# Side-chain recognition between a nanobody and a thioredoxin domain

The target was a thioredoxin domain-containing protein from Pseudomonas.

Target sequence: MTLQSVDASTFEAVVLKSSVPVIVLFSDESKKSSKNMTSSLETAAEDQGSKIKVVNKALDKSGPIEKNPAYDVQSAPTTLFFKNGKLERTIVGFYNYSDVFKAWVDELAKA

Starting nanobody (VHH), numbered sequentially along the chain: QVQLQESGGGLVQAGGSLRLSCAASGNIDEDIPLGWYRQAPGKEREFVAAIEYSGRAYYADSVKGRFTISRDNAKNTVYLQMNSLKPEDTAVYYCASGNQEYWGQGTQVTVSS

A model of the two together, with the target as the first chain:
């Protein structure tokens, strides 16, 4: 299952103005850990269904989203959780969709 | 590099208690929880408990109410207090990072009936 992609021009509409919580993966296709985190987030999207939206953004270290001081995304994979336009959690690195990470996603998905 | 060292395992009768410790050293990221996994002979390794730097804890259903995880951030040490132990809790207990990147050597816990 391929995650929907966003870029700097679509980020506000797709992520910040979403009516459901959004998980954003900042990714780099050349890194194994980023590919592994993509797989974990695909599993999370399947598990949570319509309760959340999960999207991918190719990491652009000099981009306006990544350089925003509130987000400050410096590496891939980095995962940001948004709810009602607010950043709720920052996760750096790869996590399997199980145990603690699944608990974080379950928490985000609650109404 | 992160190093995790467990201690506190041993032999205990059913209904008894043990306290495991995990000393963490190296450049551990405060955003990565630390925790415990266990593996009984012939079984897959399973999650037991984890704790964030903030003190927020997570537990497997099989140990809720019996085990308590805590941490002393000044000592970079995580503890697992195991009460009301059952023979089913017999396993090698591993300290691990929540993303499972770092693992300790394991400490044996044996609960006799």

All structures and binding outcomes described here were computed, and none rests on a measured affinity.

## 1. Y to D at position 58

Substituting D for Y at position 58, in the binder's CDR2, reduced predicted binding relative to the starting design, the initial reference. Y58 had lain against V100 and A103 on a target helix and formed a hydrogen bond with the target's W104. The variant could not be placed on the target with confidence. A short, charged side chain was probably a poor partner for this largely nonpolar patch.

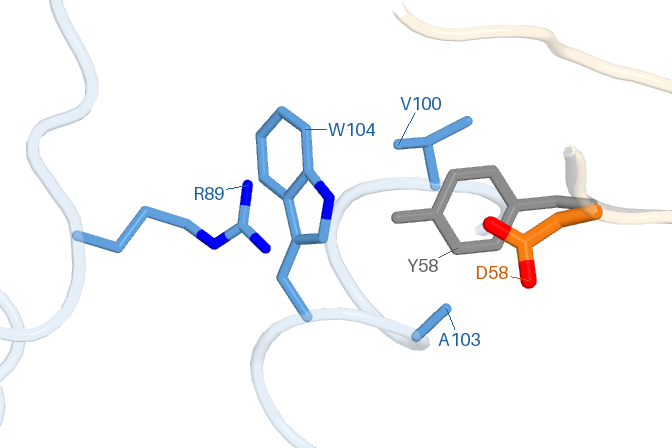
Y to D at position 58, laid onto the earlier design's pose near target R89, V100, A103 and W104, with the old side chain gray, the new one orange and target residues blue. Each close-up shows one of several predicted models, with close polar atoms joined by dashes; only those that persist from model to model count as bonds in the text.

## 2. I to F at position 32

The variant with I to F at position 32, in CDR1, ranked lower than the reference. I32 had only grazed Y95 in a target loop, and with F32 no reliable pose emerged. An aromatic ring can pack well against tyrosine, but the model offered no evidence that it did so here.

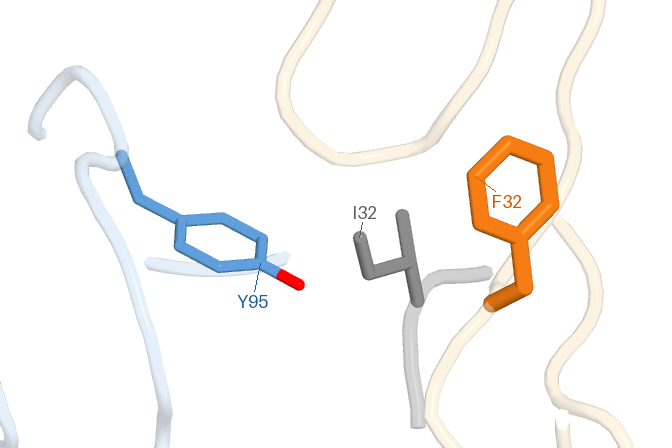
I to F at position 32, laid onto the earlier design's pose beside target Y95.

## 3. I to Q at position 32

Predicted binding was reduced by I to Q at position 32. The light touch on target Y95 gave way to an uncertain binding mode. So marginal a contact hardly explained why both an aromatic and a polar replacement cost something. The branched, nonpolar isoleucine may instead have helped to shape CDR1.

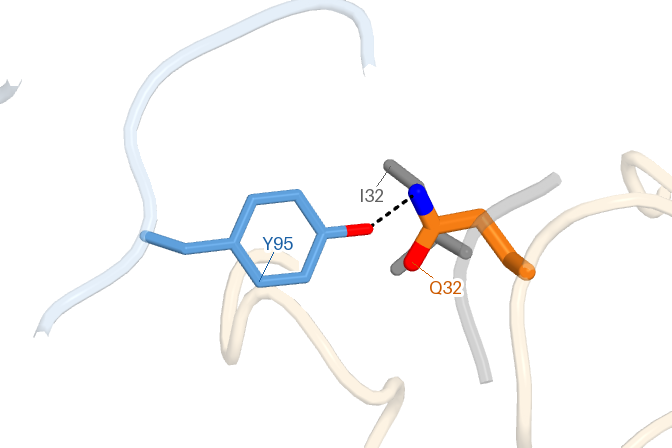
I to Q at position 32, shown with target Y95.

## 4. D to S at position 29

Changing D to S at position 29, in CDR1, improved predicted binding. Neither side chain made a persistent contact with the target, so the contacts did not explain the gain. Removing a negative charge from an acidic loop might have altered its conformation or its longer-range electrostatics. S29 was carried forward in the new reference.

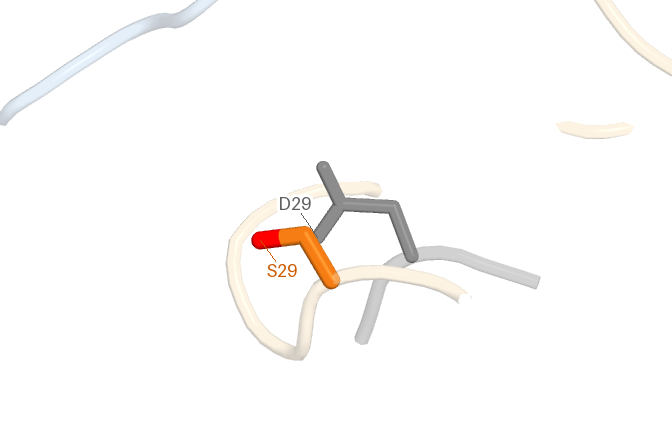
D to S at position 29, with no target residue near enough to be drawn.

## 5. N to K at position 99

With N to K at position 99, in CDR3, the variant ranked far lower. The binder's N99 had packed against target Y95. K99 kept that packing and added a hydrogen bond to the backbone of target V92, while the binder's Y58 exchanged packing on target V100 for packing on W104. The longer, charged side chain may have shifted the binder into a less favorable fit. An added hydrogen bond was evidently no guarantee of a better design.

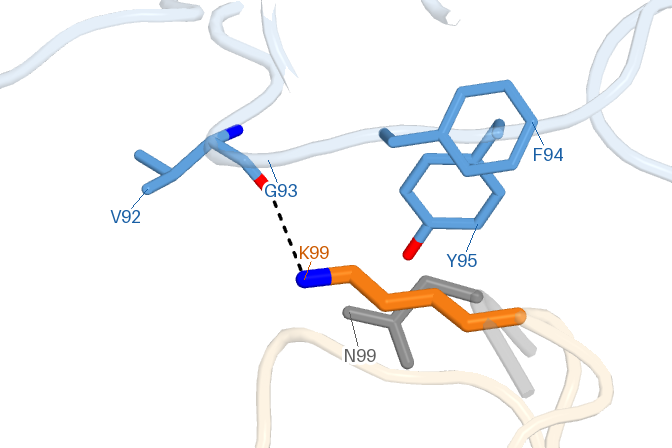
N to K at position 99, shown with target V92, G93, F94 and Y95.

## 6. P to D at position 33

The substitution of P to D at position 33, in CDR1, greatly reduced predicted binding. In the reference, P33 rested against target W104, whereas the variant had no well-defined placement. Proline offers a nonpolar ring to the indole of tryptophan and also restrains its own backbone. Aspartate does neither, and either loss could have mattered.

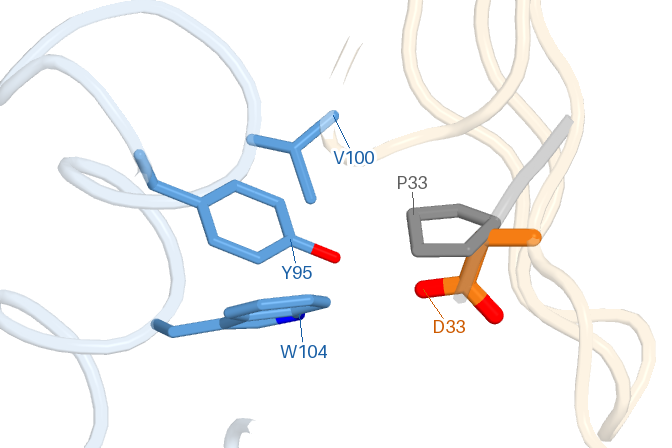
P to D at position 33, laid onto the earlier design's pose near target Y95, V100 and W104.

## 7. E to M at position 52

E to M at position 52, in CDR2, gave a variant that ranked far lower. E52 had formed a salt bridge with R89 on a target strand, and had both hydrogen-bonded to and packed against target W104. With M52 the complex could not be modelled confidently. Methionine could in principle supply the packing, which suggested that the carboxylate was the important part.

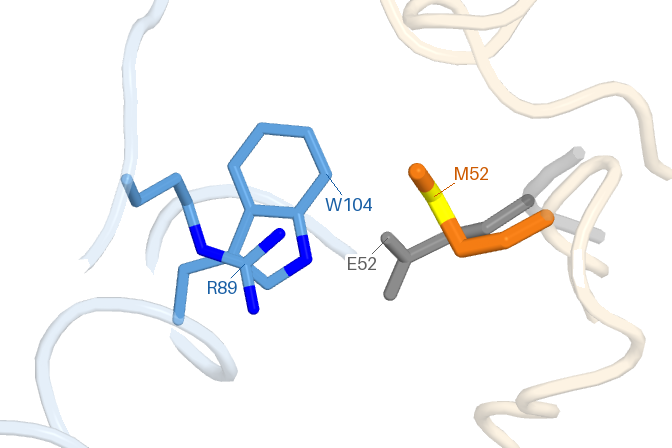
E to M at position 52, shown with target R89 and W104.

## 8. N to D at position 99

Predicted binding fell sharply with N to D at position 99. The binder's N99 had packed on target Y95, and its replacement left the pose uncertain. Because aspartate is almost the same size and shape as asparagine, the likely cause was the new charge or the loss of the amide's ability to donate hydrogen bonds.

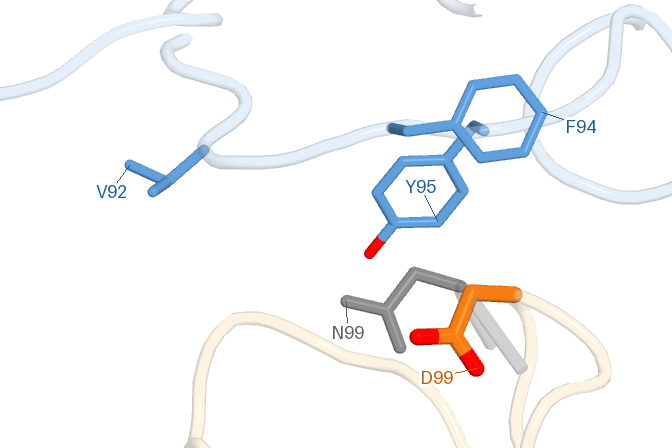
N to D at position 99, shown with target V92, F94 and Y95.

## 9. A to G at position 50

The variant carrying A to G at position 50, in CDR2, ranked lower. Both residues made only glancing contact with target V100, and the binder's P33 gained packing on that same valine. These contacts did not account for the decline. Glycine may have loosened the local backbone or left a small cavity.

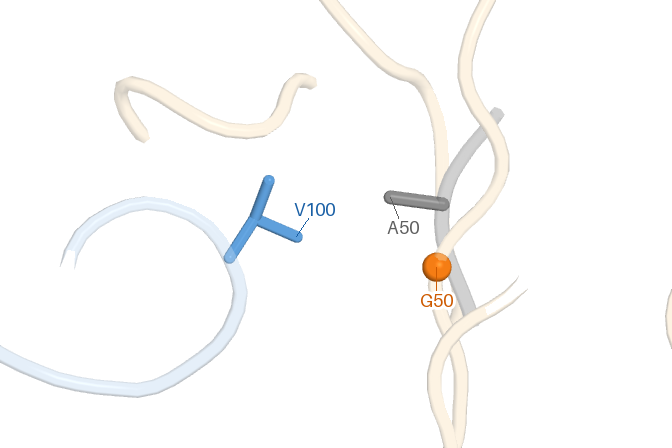
A to G at position 50, shown with target V100.

## 10. P to E at position 33

Replacing P with E at position 33 reduced predicted binding by a large margin. No dependable pose was found to replace the one in which P33 packed on target W104. Glutamate reaches farther than aspartate, but it appeared to share the same drawbacks: a charge beside an aromatic surface and no ring to hold the backbone.

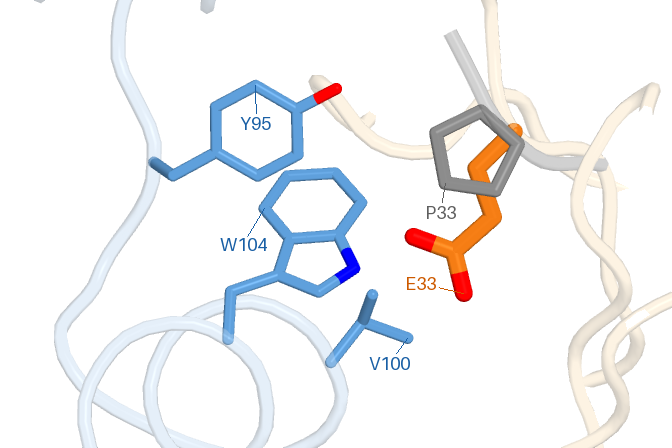
P to E at position 33, laid onto the earlier design's pose near target Y95, V100 and W104.

## 11. Q to H at position 100

Q to H at position 100, in CDR3, improved predicted binding. The binder's Q100 had merely brushed target N96, whereas H100 formed a hydrogen bond with D99 in the same target loop. The binder's framework residue Y37 also began to pack on and hydrogen-bond to that aspartate, and P33 gained packing on target V100.

Histidine and tyrosine can both donate hydrogen bonds to a carboxylate, so the gain plausibly came from better accommodation of target D99. The reference now carried S29 and H100.

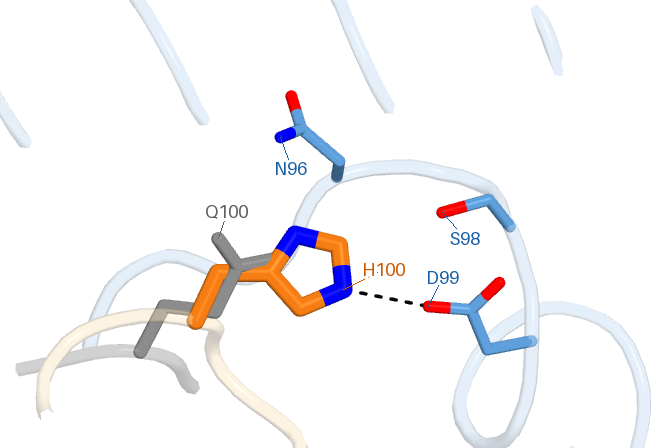
Q to H at position 100, shown with target N96, S98 and D99.

## 12. N to D at position 99, alongside H100

Introduced into the updated reference, N to D at position 99 ranked far lower. The binder's N99 had still packed against target Y95, and the variant again lacked a trustworthy pose. The neighboring histidine did not make an acid acceptable here, consistent with a local preference for the neutral amide.

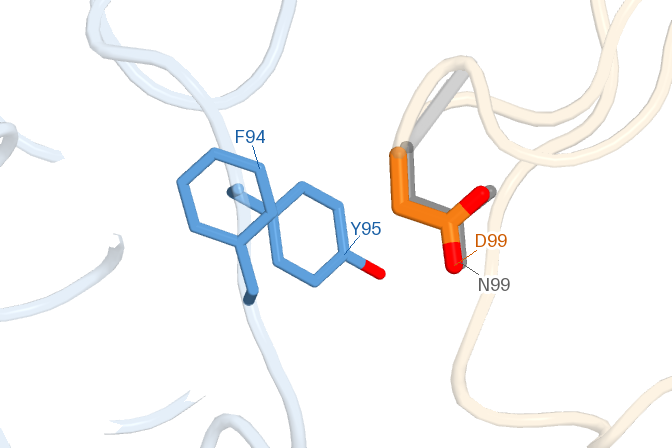
N to D at position 99, shown with target F94 and Y95.

## 13. E to I at position 52

A large reduction in predicted binding followed E to I at position 52. The pose in which E52 bridged target R89 and W104 was no longer confidently recovered. Like methionine, the isoleucine side chain can neither pair with an arginine's charge nor stand in for a carboxylate's hydrogen bonding, which probably outweighed any nonpolar contact it offered.

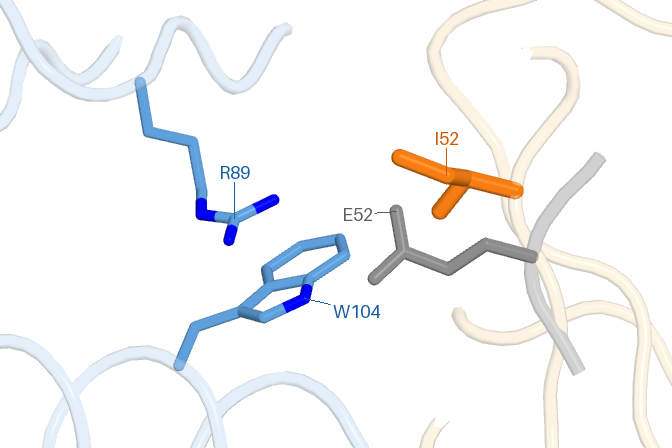
E to I at position 52, shown with target R89 and W104.

## 14. E to Y at position 52

The variant with E to Y at position 52 ranked far below the reference. Where E52 had engaged target R89 and W104, Y52 yielded no settled arrangement. Tyrosine can form hydrogen bonds and pack against aromatic rings, but it is bulky and uncharged. All three replacements pointed to a need for negative charge beside R89.

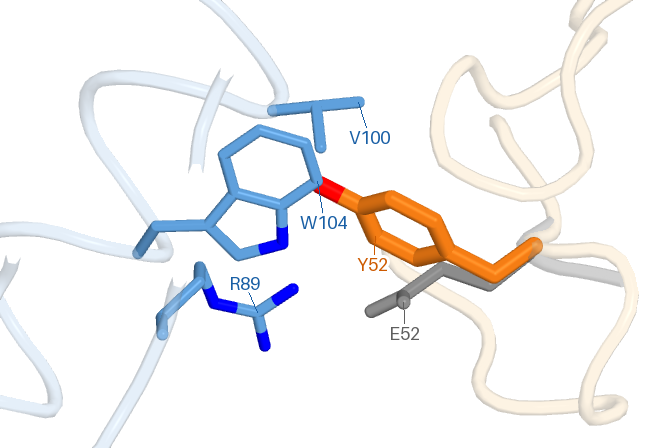
E to Y at position 52, laid onto the earlier design's pose near target R89, V100 and W104.

## 15. Y to I at position 58

Y to I at position 58 greatly improved predicted binding. In the reference, Y58 packed on target V100, A103 and W104 and hydrogen-bonded to W104. I58 kept the packing on V100 and A103 but gave up the contacts with W104, and the binder's P33 lost its packing on V100.

Fewer contacts thus accompanied a much better outcome. A compact aliphatic side chain probably matched the valine and alanine better than either a large ring or the charged aspartate tried earlier. I58 joined S29 and H100 in the reference.

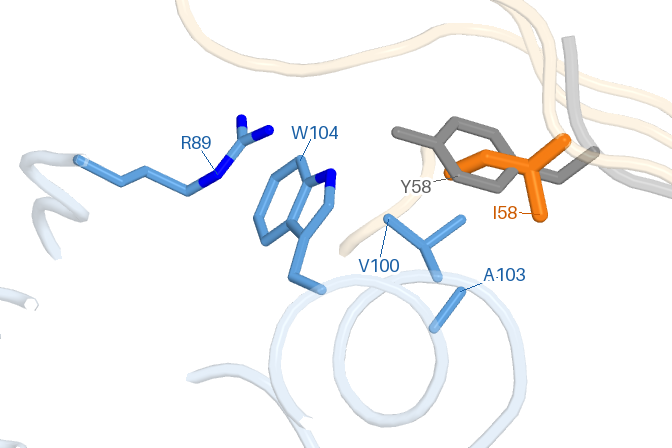
Y to I at position 58, shown with target R89, V100, A103 and W104.

## 16. R to D at position 56

Predicted binding was greatly reduced by R to D at position 56, in CDR2. R56 had formed a salt bridge with E107 on the target helix, while also lying close to the like charge of target R89. The variant could not be positioned reliably. Reversing the charge might have relieved repulsion from R89, but losing the salt bridge and bringing an acid toward E107 apparently mattered more.

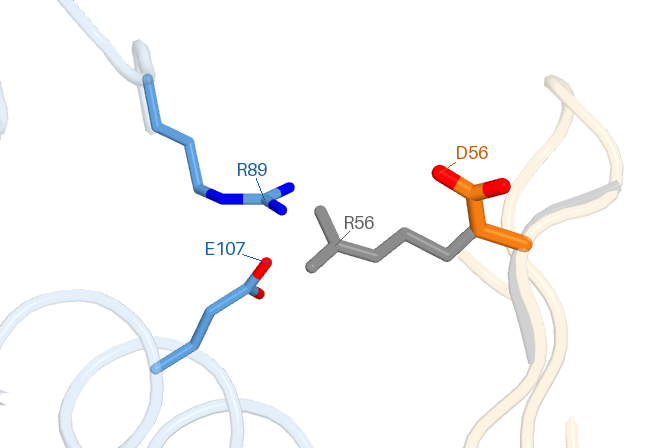
R to D at position 56, laid onto the earlier design's pose near target R89 and E107.

## 17. N to L at position 99

The substitution of N to L at position 99 ranked far lower. Although leucine might seem well suited to take over the packing on target Y95, the modelled binding mode became uncertain. Basic, acidic and nonpolar replacements had now all fared much worse than asparagine. Its small, neutral, polar side chain may have supported the CDR3 conformation in a way that packing alone did not reveal.

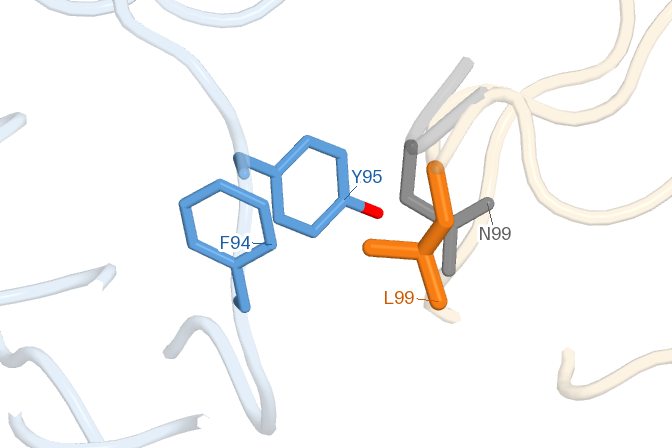
N to L at position 99, laid onto the earlier design's pose near target F94 and Y95.

## 18. P to G at position 33

Exchanging P for G at position 33 reduced predicted binding steeply. P33 had packed on target W104, and no convincing pose remained without it. Since glycine adds no charge, the earlier declines with acids were probably not due to charge alone. Loss of the proline ring, with its packing surface and rigidity, was common to all three variants.

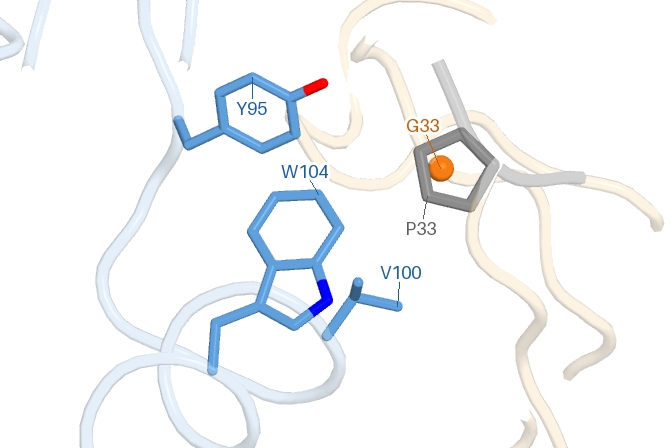
P to G at position 33, shown with target Y95, V100 and W104.

## 19. I to T at position 58

With I to T at position 58, the variant ranked far lower. T58 retained packing on target V100, lost it on A103 and formed a hydrogen bond with W104. Elsewhere, the binder's R45 gained a salt bridge with target D99, its H100 packed on that aspartate, and its A50 packed on target V100. However, the hydrogen bonds from binder Y37 to target D99 and from binder E52 to target W104 disappeared.

Threonine is branched like isoleucine but smaller and more polar. It probably covered the nonpolar patch less well and disturbed the neighboring hydrogen bonds, so the reference kept I58.

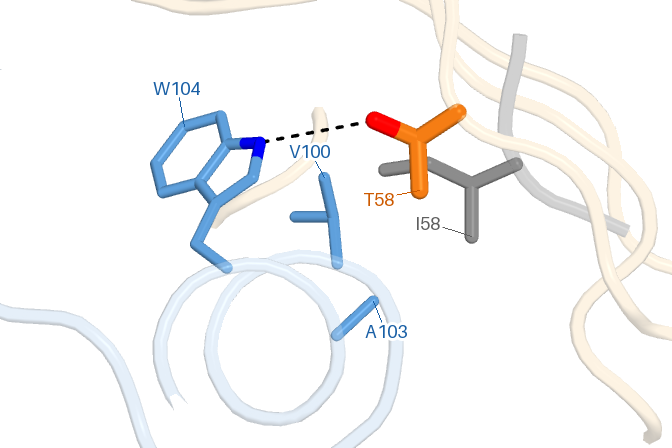
I to T at position 58, shown with target V100, A103 and W104.

## The resulting design

The best design combined D to S at position 29, Y to I at position 58 and Q to H at position 100. It ranked far higher than the starting nanobody, and its interface was predicted with confidence.

Final sequence: QVQLQESGGGLVQAGGSLRLSCAASGNISEDIPLGWYRQAPGKEREFVAAIEYSGRAIYADSVKGRFTISRDNAKNTVYLQMNSLKPEDTAVYYCASGNHEYWGQGTQVTVSS

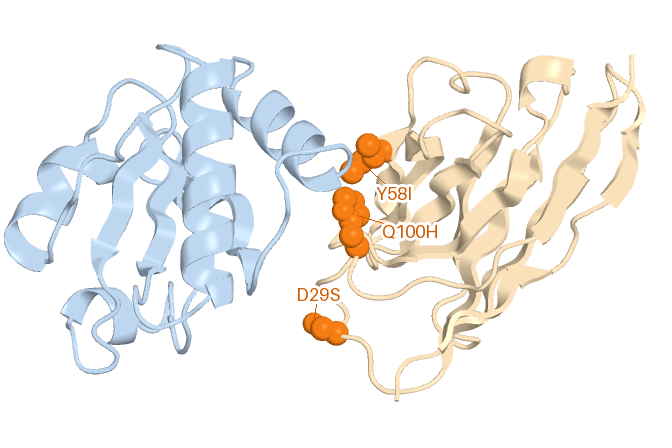
The whole final complex, with the target pale blue, the binder pale orange and side chains that differ from the start as orange spheres.

## What the predictions favored

Against the target helix, the predictions favored nonpolar side chains of the right shape: the binder's I58 on V100 and A103, and its P33 on W104. Beside this patch they favored complementary charges, with binder E52 pairing with target R89 and hydrogen-bonding to W104, and binder R56 pairing with target E107.

At the target loop, the preferred arrangement placed hydrogen-bond donors, the binder's H100 and Y37, around target D99. The framework residue F47 packed on target D99 and V100, although neither it nor Y37 was varied. The binder's N99 was preferred against target Y95 over every replacement tried. At the margins, the binder's I32, A50 and S29 were favored for reasons the contacts left open.

The predictions argued against small polar or acidic residues at binder position 58, removing the proline at 33, losing the acid at 52, reversing the charge at 56, and putting a charged or nonpolar residue at 99. Extra hydrogen bonds or salt bridges did not by themselves improve predicted binding, and a well-matched side chain could be worth more than one that touched more of the target.